Side-chain edits to a nanobody against ribosomal protein bS20

Target sequence: MPITSSAKKRIRRDSRRRILNARVRTALKQVLKTAQRNPSADKLKAAQKALDKAARSRLIHPNRAARLKSQLAKKGKLAPKGA

Starting nanobody (VHH) sequence: EVQLVESGGGLVQAGGSLRLSCAASGFTSDFYLNTWYRQAPGKEREWVAAIILGVLTNYADSVKGRFTISRDNSKNTVYLQMNSLKPEDTAVYYCNVIVIPPGRGPRDYWGQGTQVTVSS

Co-folded model of the target and the binder:
Amino acid sequence: MPITSSAKKRIRRDSRRRILNARVRTALKQVLKTAQRNPSADKLKAAQKALDKAARSRLIHPNRAARLKSQLAKKGKLAPKGA
Amino acid sequence: EVQLVESGGGLVQAGGSLRLSCAASGFTSDFYLNTWYRQAPGKEREWVAAIILGVLTNYADSVKGRFTISRDNSKNTVYLQMNSLKPEDTAVYYCNVIVIPPGRGPRDYWGQGTQVTVSS
Repeated sequence: MPITSSAKKRIRRDSRRRILNARVRTALKQVLKTAQRNPSADKLKAAQKALDKAARSRLIHPNRAARLKSQLAKKGKLAPKGA
Repeated sequence: EVQLVESGGGLVQAGGSLRLSCAASGFTSDFYLNTWYRQAPGKEREWVAAIILGVLTNYADSVKGRFTISRDNSKNTVYLQMNSLKPEDTAVYYCNVIVIPPGRGPRDYWGQGTQVTVSS
């Protein structure tokens, strides 16, 4: 069956949204990995901000964001003070 | 609406330096991810450098130690300082920004590109 012009437009739009969501998720993973491996006040704050933004945009479930923020808070208490 | 304008490209000899700018105009919220890409003629677009939330920087292996990405939030501008340039850095450089508006999904914006030519 031939793909209509409207169907081609929807396919391109959906693909772009998937690519964009993937880029945000990859950036989130990098921020989380960095905060866990080499915690500092700035990195922990950035990771928490990234989780909040992802939850508000529904890229991750709010329960997952809350759990990850709790885990990061524990890292902050154990990390050496200062950069 | 957000518009991005790249500048700072040009012709430079190998070993030289250039500083690219990506200035945003219009309404801007906190940028989530700022990324530089480049595309040489006949090649696929290649990721170069990124800065996440103004804090975490990442670089492609081919540019590590030579390029530095930074952000000036007061000017809504992202920079790419390119040192020790090589002929293989010749490309059109594109700026991309991702924002995540409250209660909405991520959106991105692209600049028009700026040409960098490195002669041997």

The target is small ribosomal subunit protein bS20 from candidate phyla bacteria. The site is largely helical, with nonpolar target residues such as Leu20, Val24, Ala27, Val31 and Ala50 set among the basic Arg17, Arg23, Lys49 and Lys53. Both chains are numbered sequentially, without an antibody numbering scheme. All structures and binding outcomes are computed, and none has been checked by experiment. Each mutant is made from, and compared with, the best nanobody so far, called the parent, which only an improvement replaces.

Against the target, alanine in place of Pro106 with tyrosine in place of Asp108 makes for a far worse predicted binder. In the parent's CDR3, Pro106 rests on target Leu20 and Val24, while Asp108 touches Leu20 and forms salt bridges with target Arg16 and Arg23. The mutant has no reliable pose, and either edit could be responsible.

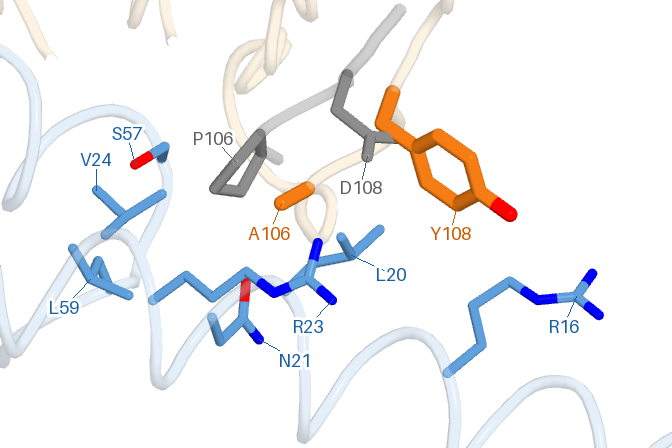
Alanine in place of Pro106 and tyrosine in place of Asp108 near target Arg16, Leu20 and Arg23, with old side chains gray, new ones orange and target residues blue. In every panel, a dashed line is a polar contact in that particular model; only those that persist from model to model count as bonds in the text.

The short version for tyrosine in place of Arg107 with tryptophan in place of Asp108: likely far worse binding. Arg107 only grazes target Leu20, so losing the acid at 108 is the more plausible cause, although the mutant cannot be placed with confidence.

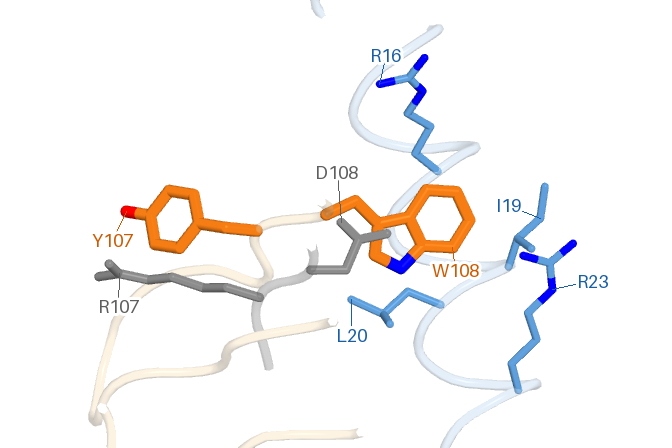
Tyrosine in place of Arg107 and tryptophan in place of Asp108, near target Arg16, Leu20 and Arg23.

The binder bearing glutamate in place of Ile98 is predicted to engage the target far less tightly than the parent does. This CDR3 isoleucine lies against target Leu20, Arg23 and Val24. No dependable pose emerges, perhaps because burying a charge there is costly even beside an arginine.

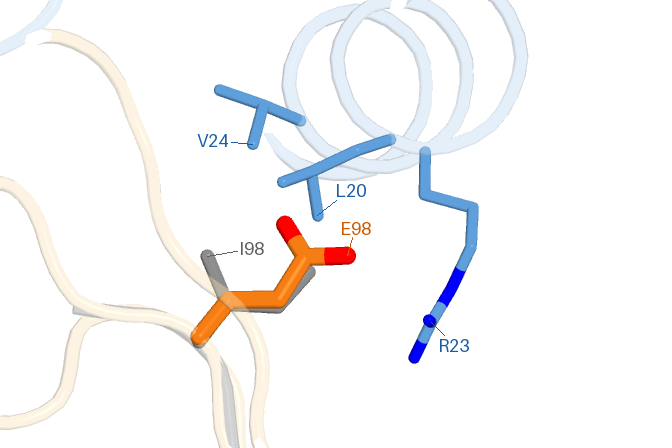
Glutamate in place of Ile98, overlaid on the parent's pose, with target Leu20, Arg23 and Val24.

Tyrosine in place of Gly105 makes for a better predicted binder. The CDR3 glycine has no lasting contact, whereas the ring reaches target Arg17, and aromatic faces generally suit arginine. Binder Ile52 and Leu56 also gain target Leu28 and Ala47, respectively, although framework Tyr37 and CDR3 Asn96 lose hydrogen bonds to target Arg23. This mutant becomes the parent.

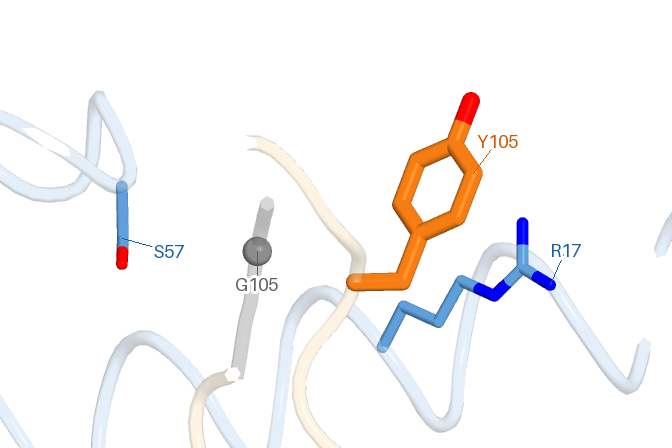
Tyrosine in place of Gly105, near target Arg17 and Ser57.

The short version for arginine in place of Pro101: likely no change. The CDR3 proline merely brushes target Ser57 and the arginine finds no steady partner, so little seems lost or gained. Proline stays.

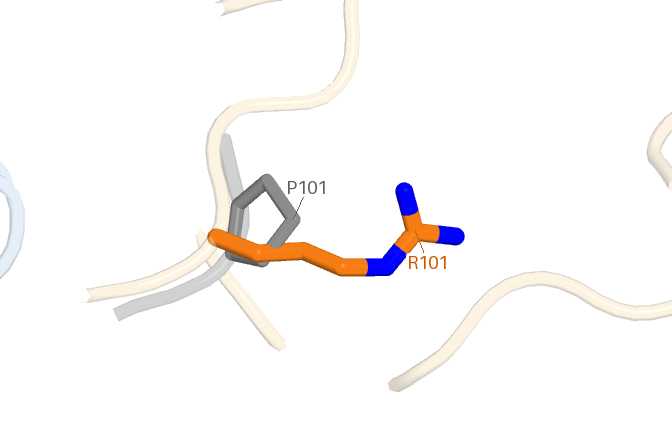
Arginine in place of Pro101, with no target residue close enough to draw.

With arginine in place of Leu33 and aspartate in place of Tyr105, the binder is expected to hold far less tightly than the parent. Leu33 in CDR1 covers target Val24 and Ala27, an unpromising surface for a charge, and Tyr105 supplies the ring against target Arg17. With the pose uncertain, neither edit can be singled out.

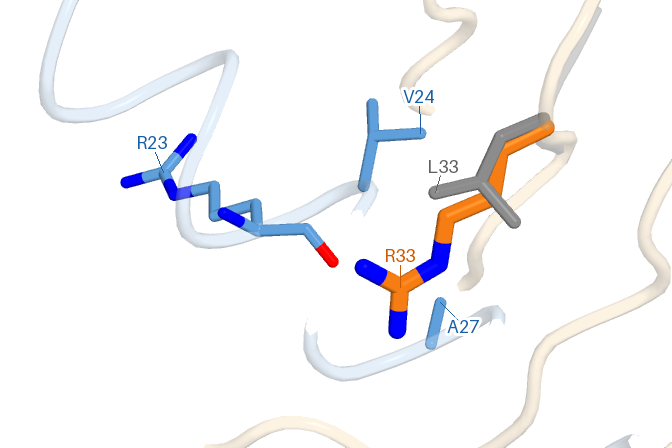
Arginine in place of Leu33, overlaid on the parent's pose, with target Arg23, Val24 and Ala27.

Arginine in place of Asn58 makes for a worse binder in the model. A hydrogen bond from CDR2 to target Gln30 fades to a glancing touch. Binder Tyr37 regains its bond to target Arg23, but Ile52 loses target Leu28 and Leu56 loses target Ala46 and Ala47, suggesting that the longer side chain unsettles CDR2.

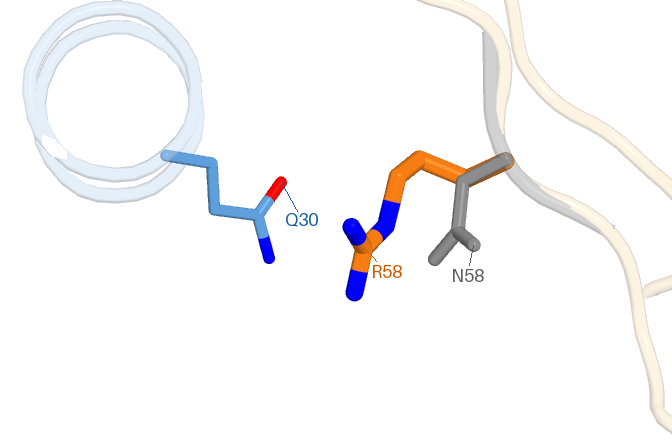
Arginine in place of Asn58 beside target Gln30, with the parent overlaid on the mutant's pose.

In short, isoleucine in place of Val55 likely leaves binding unchanged. This CDR2 position keeps target Ala46 and gives up Lys43, while binder Asn96 recovers its hydrogen bond to target Arg23. The extra carbon appears to offer little, and valine stays.

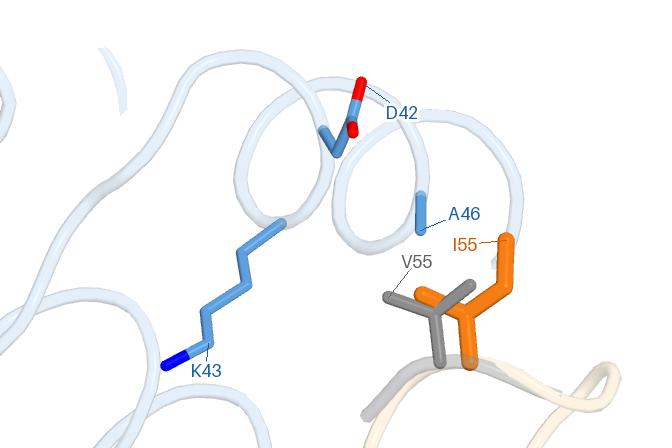
Isoleucine in place of Val55, near target Asp42, Lys43 and Ala46.

The binder bearing methionine in place of both Ile52 and Ile100 is predicted to engage more tightly than the parent. Met52 in CDR2 keeps target Ala27, Leu28 and Val31 and adds Ala50. Met100 in CDR3 trades target Val24 for Ala54 while retaining Ser57 and Leu59, and binder Ile98 loses target Arg23. Longer, flexible chains may reach the small alanines more easily, though neither edit is tested alone. Both are carried forward.

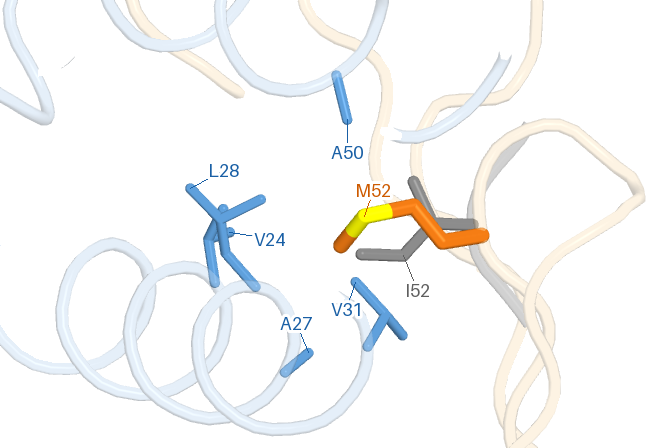
Methionine in place of Ile52, near target Ala27, Leu28, Val31 and Ala50.

Arginine in place of Leu53 with serine in place of Met100 makes for a far worse predicted binder. Leu53 in CDR2 lies along target Lys49, Ala50 and Lys53; arginine keeps only Ala50 and brings a probably repulsive charge near Lys53. Ser100 exchanges packing for hydrogen bonds to target Lys53 and Ser57. Binder Tyr32 and Met52 also lose target Ala50 and Val31, respectively, and the new bonds apparently cannot compensate.

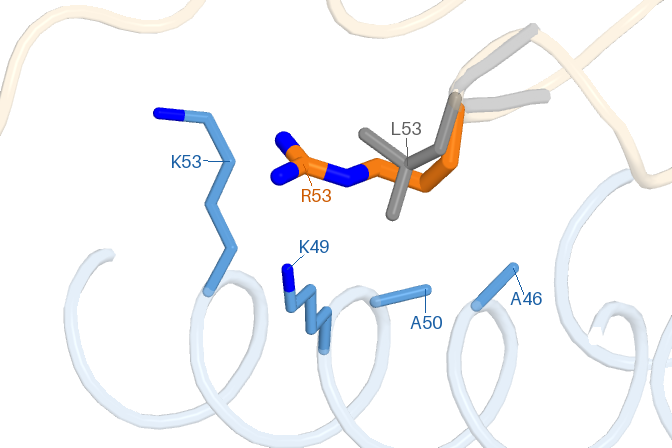
Arginine in place of Leu53, near target Lys49, Ala50 and Lys53.

The short version for isoleucine in place of Tyr32 with tyrosine in place of Leu56: likely far worse binding. Tyr32 in CDR1 sits against target Val24, Ala50 and Lys53 and hydrogen-bonds to the Ala50 backbone, whereas isoleucine scarcely reaches this patch. Tyr56 swaps target Ala47 for Thr34 and bonds to the Lys43 backbone. The loss at 32 looks the likelier cause, though binder Met52, Val55 and Pro106 also shed contacts.

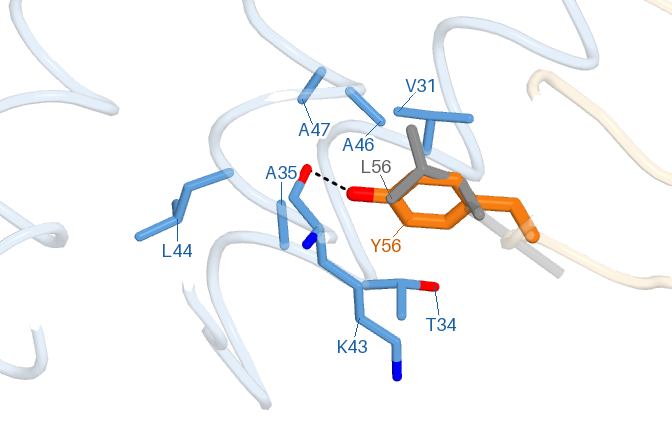
Tyrosine in place of Leu56, near target Val31, Thr34, Lys43 and Ala46.

With tyrosine in place of Asp108 as its only edit, the binder is expected to engage less tightly than the parent. Contact with target Leu20 survives but the salt bridge to target Arg23 does not, which points to the value of the negative charge.

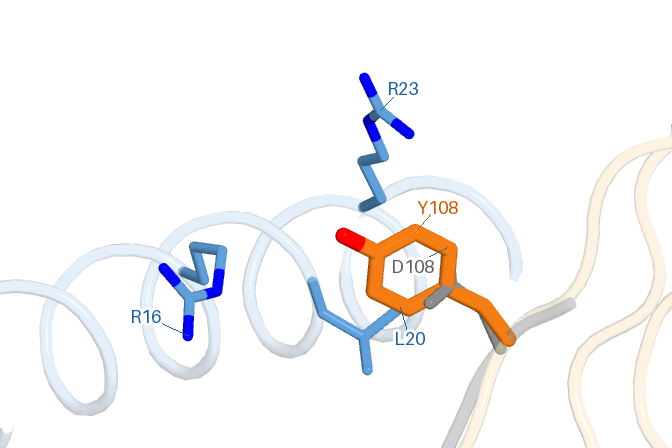
Tyrosine in place of Asp108, near target Arg16, Leu20 and Arg23.

Serine in place of both Leu53 and Asn58 makes for a worse predicted binder. Ser58 settles against target Gln30, but Ser53 seems too short to reproduce leucine's fit along target Lys49, Ala50 and Lys53.

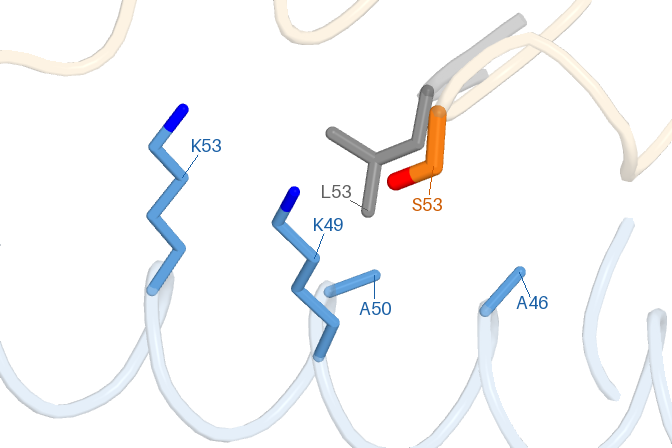
Serine in place of Leu53, near target Ala46, Lys49, Ala50 and Lys53.

In brief, glycine in place of Leu56 likely gives far worse binding. The CDR2 leucine spans target Val31, Lys43, Ala46 and Ala47, while glycine only skims Val31, and binder Val55 loses target Asp42. Lost nonpolar packing is the simplest explanation, perhaps compounded by a looser loop.

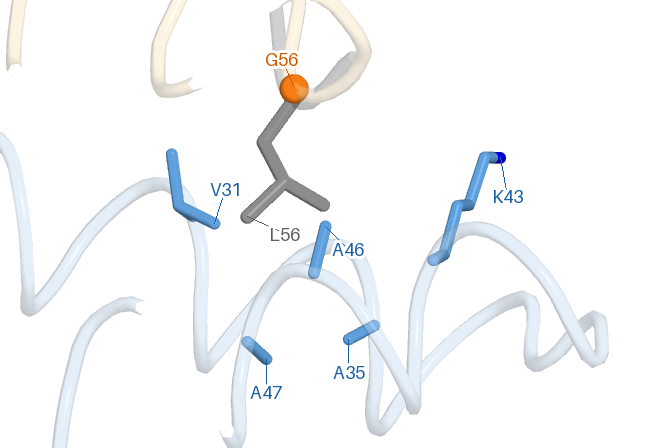
Glycine in place of Leu56, near target Val31, Lys43, Ala46 and Ala47.

The binder bearing tryptophan in place of Tyr32 and serine in place of Gly103 is predicted to engage less tightly than the parent. Tryptophan preserves the packing but not the hydrogen bond to the backbone of target Ala50. Position 103 in CDR3 stays at the fringe, near target Arg56, so the missing tyrosine hydroxyl may matter more.

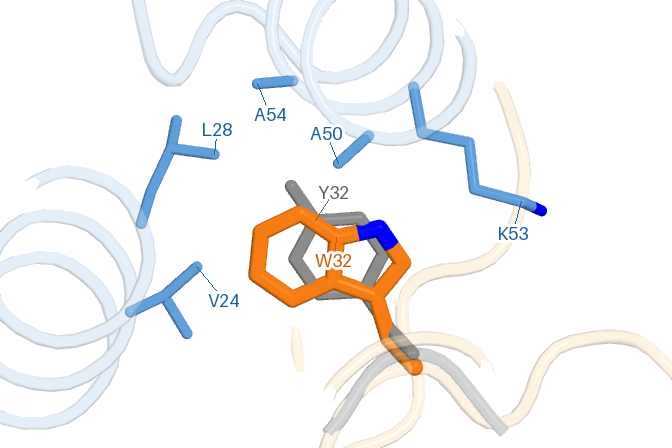
Tryptophan in place of Tyr32, near target Val24, Ala50 and Lys53.

Asparagine in place of Leu33 with tyrosine in place of Arg104 makes for a far worse binder in the model. Leu33 rests on target Ala27, while Arg104 in CDR3 hardly meets target Ser57. A polar group at 33 is again suspect, but there is no trustworthy pose to confirm this.

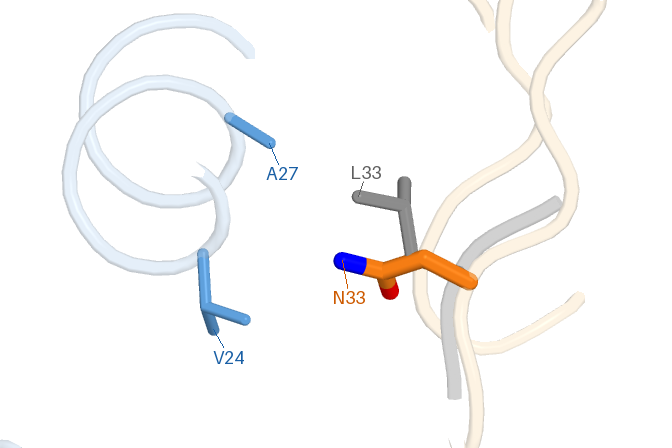
Asparagine in place of Leu33, overlaid on the parent's pose, with target Val24 and Ala27.

The short version for valine in place of Ile98 with leucine in place of Met100: likely better binding. Val98 keeps target Val24 but releases Leu20. Leu100 retains target Ala54 and Ser57, trades Leu59 for Lys53, and adds a backbone hydrogen bond to Ser57. Binder Pro106 gains target Asn21, while Val55 loses target Asp42. Together the edits may seat CDR3 more snugly, and both are kept.

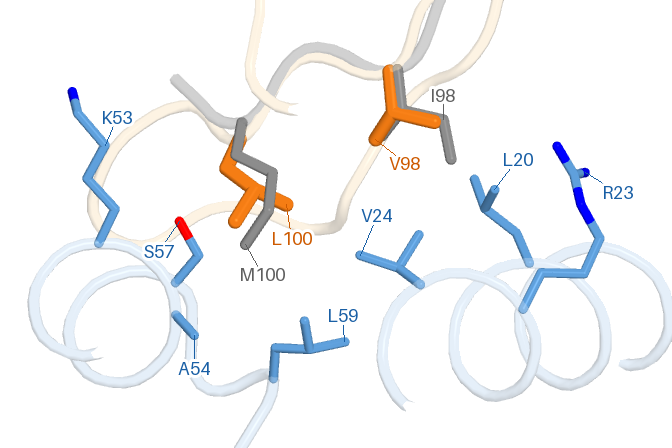
Valine in place of Ile98 and leucine in place of Met100, near target Val24, Lys53, Ala54 and Ser57.

With lysine in place of Leu56 and serine in place of Tyr105, the binder is expected to hold far less tightly than the parent. Lys56 leaves target Lys43, Ala46 and Ala47, Ser105 loses target Arg17, and binder Met52, Leu53 and Val55 all lose some packing. Gains elsewhere, including a salt bridge from binder Asp30 to target Lys49, appear insufficient.

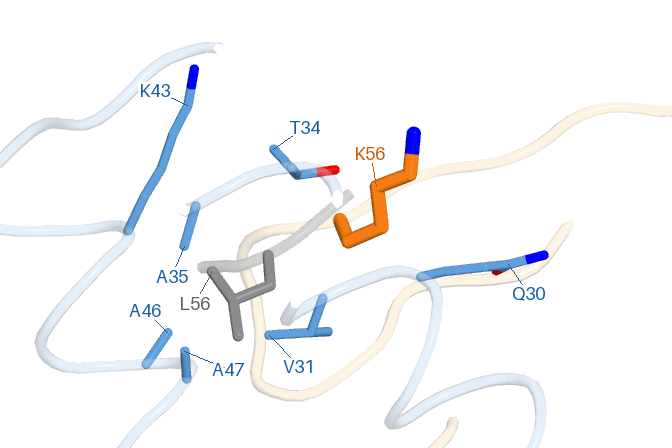
Lysine in place of Leu56, near target Val31, Lys43, Ala46 and Ala47.

Isoleucine in place of Asn58 with phenylalanine in place of Leu100 makes for a worse predicted binder. Ile58 gains packing against target Ala27, Gln30 and Val31. Phe100 shifts from target Lys53 and Ala54 to Val24 and Leu59, losing the bond to Ser57. Binder Asp30 and Phe31 gain contacts, but Tyr32 loses target Val24 and Ala50, hydrogen bond included, possibly crowded out by the new ring.

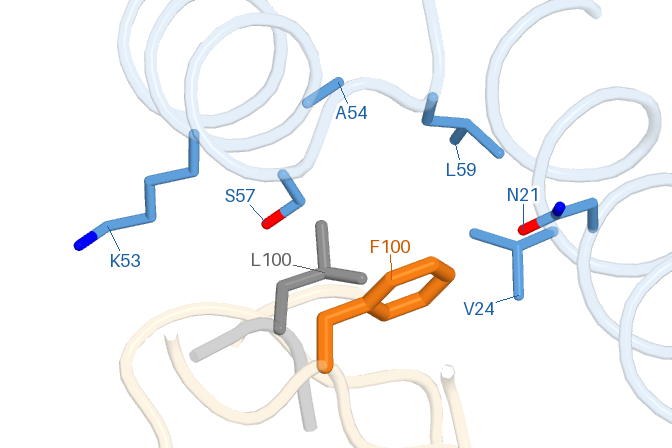
Phenylalanine in place of Leu100, near target Val24, Lys53, Ser57 and Leu59.

The best design carries Met52, Val98, Leu100 and Tyr105. Its interface is modelled with confidence, and it is predicted to bind far better than the starting nanobody.

Final sequence: EVQLVESGGGLVQAGGSLRLSCAASGFTSDFYLNTWYRQAPGKEREWVAAIMLGVLTNYADSVKGRFTISRDNSKNTVYLQMNSLKPEDTAVYYCNVVVLPPGRYPRDYWGQGTQVTVSS

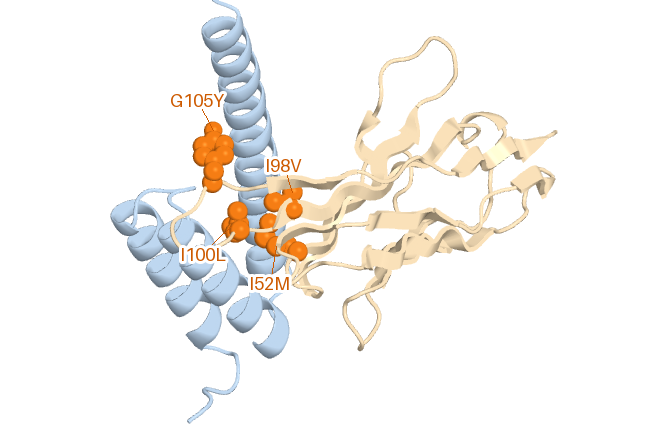
The final complex, with the target pale blue, the binder pale orange and side chains that differ from the start as orange spheres.

The predictions favor a nonpolar binder surface over the target's helices: leucine at 33, 53 and 56, methionine at 52, and the moderately sized pair Val98 and Leu100. They also favor Tyr32, which combines packing with a hydrogen bond to the backbone of target Ala50, Tyr105 against target Arg17, and Asp108 paired with target Arg23. Binder positions 55 and 101 tolerate the edits tried. The predictions argue against a charge at 98, stripping the side chain from 56, removing the acid at 108 and placing arginine at 58. Less directly, from paired edits, they discourage polar or charged residues at 33, 53, 56 and 100, a bulky ring at 100, and replacing the tyrosine at 32 or 105.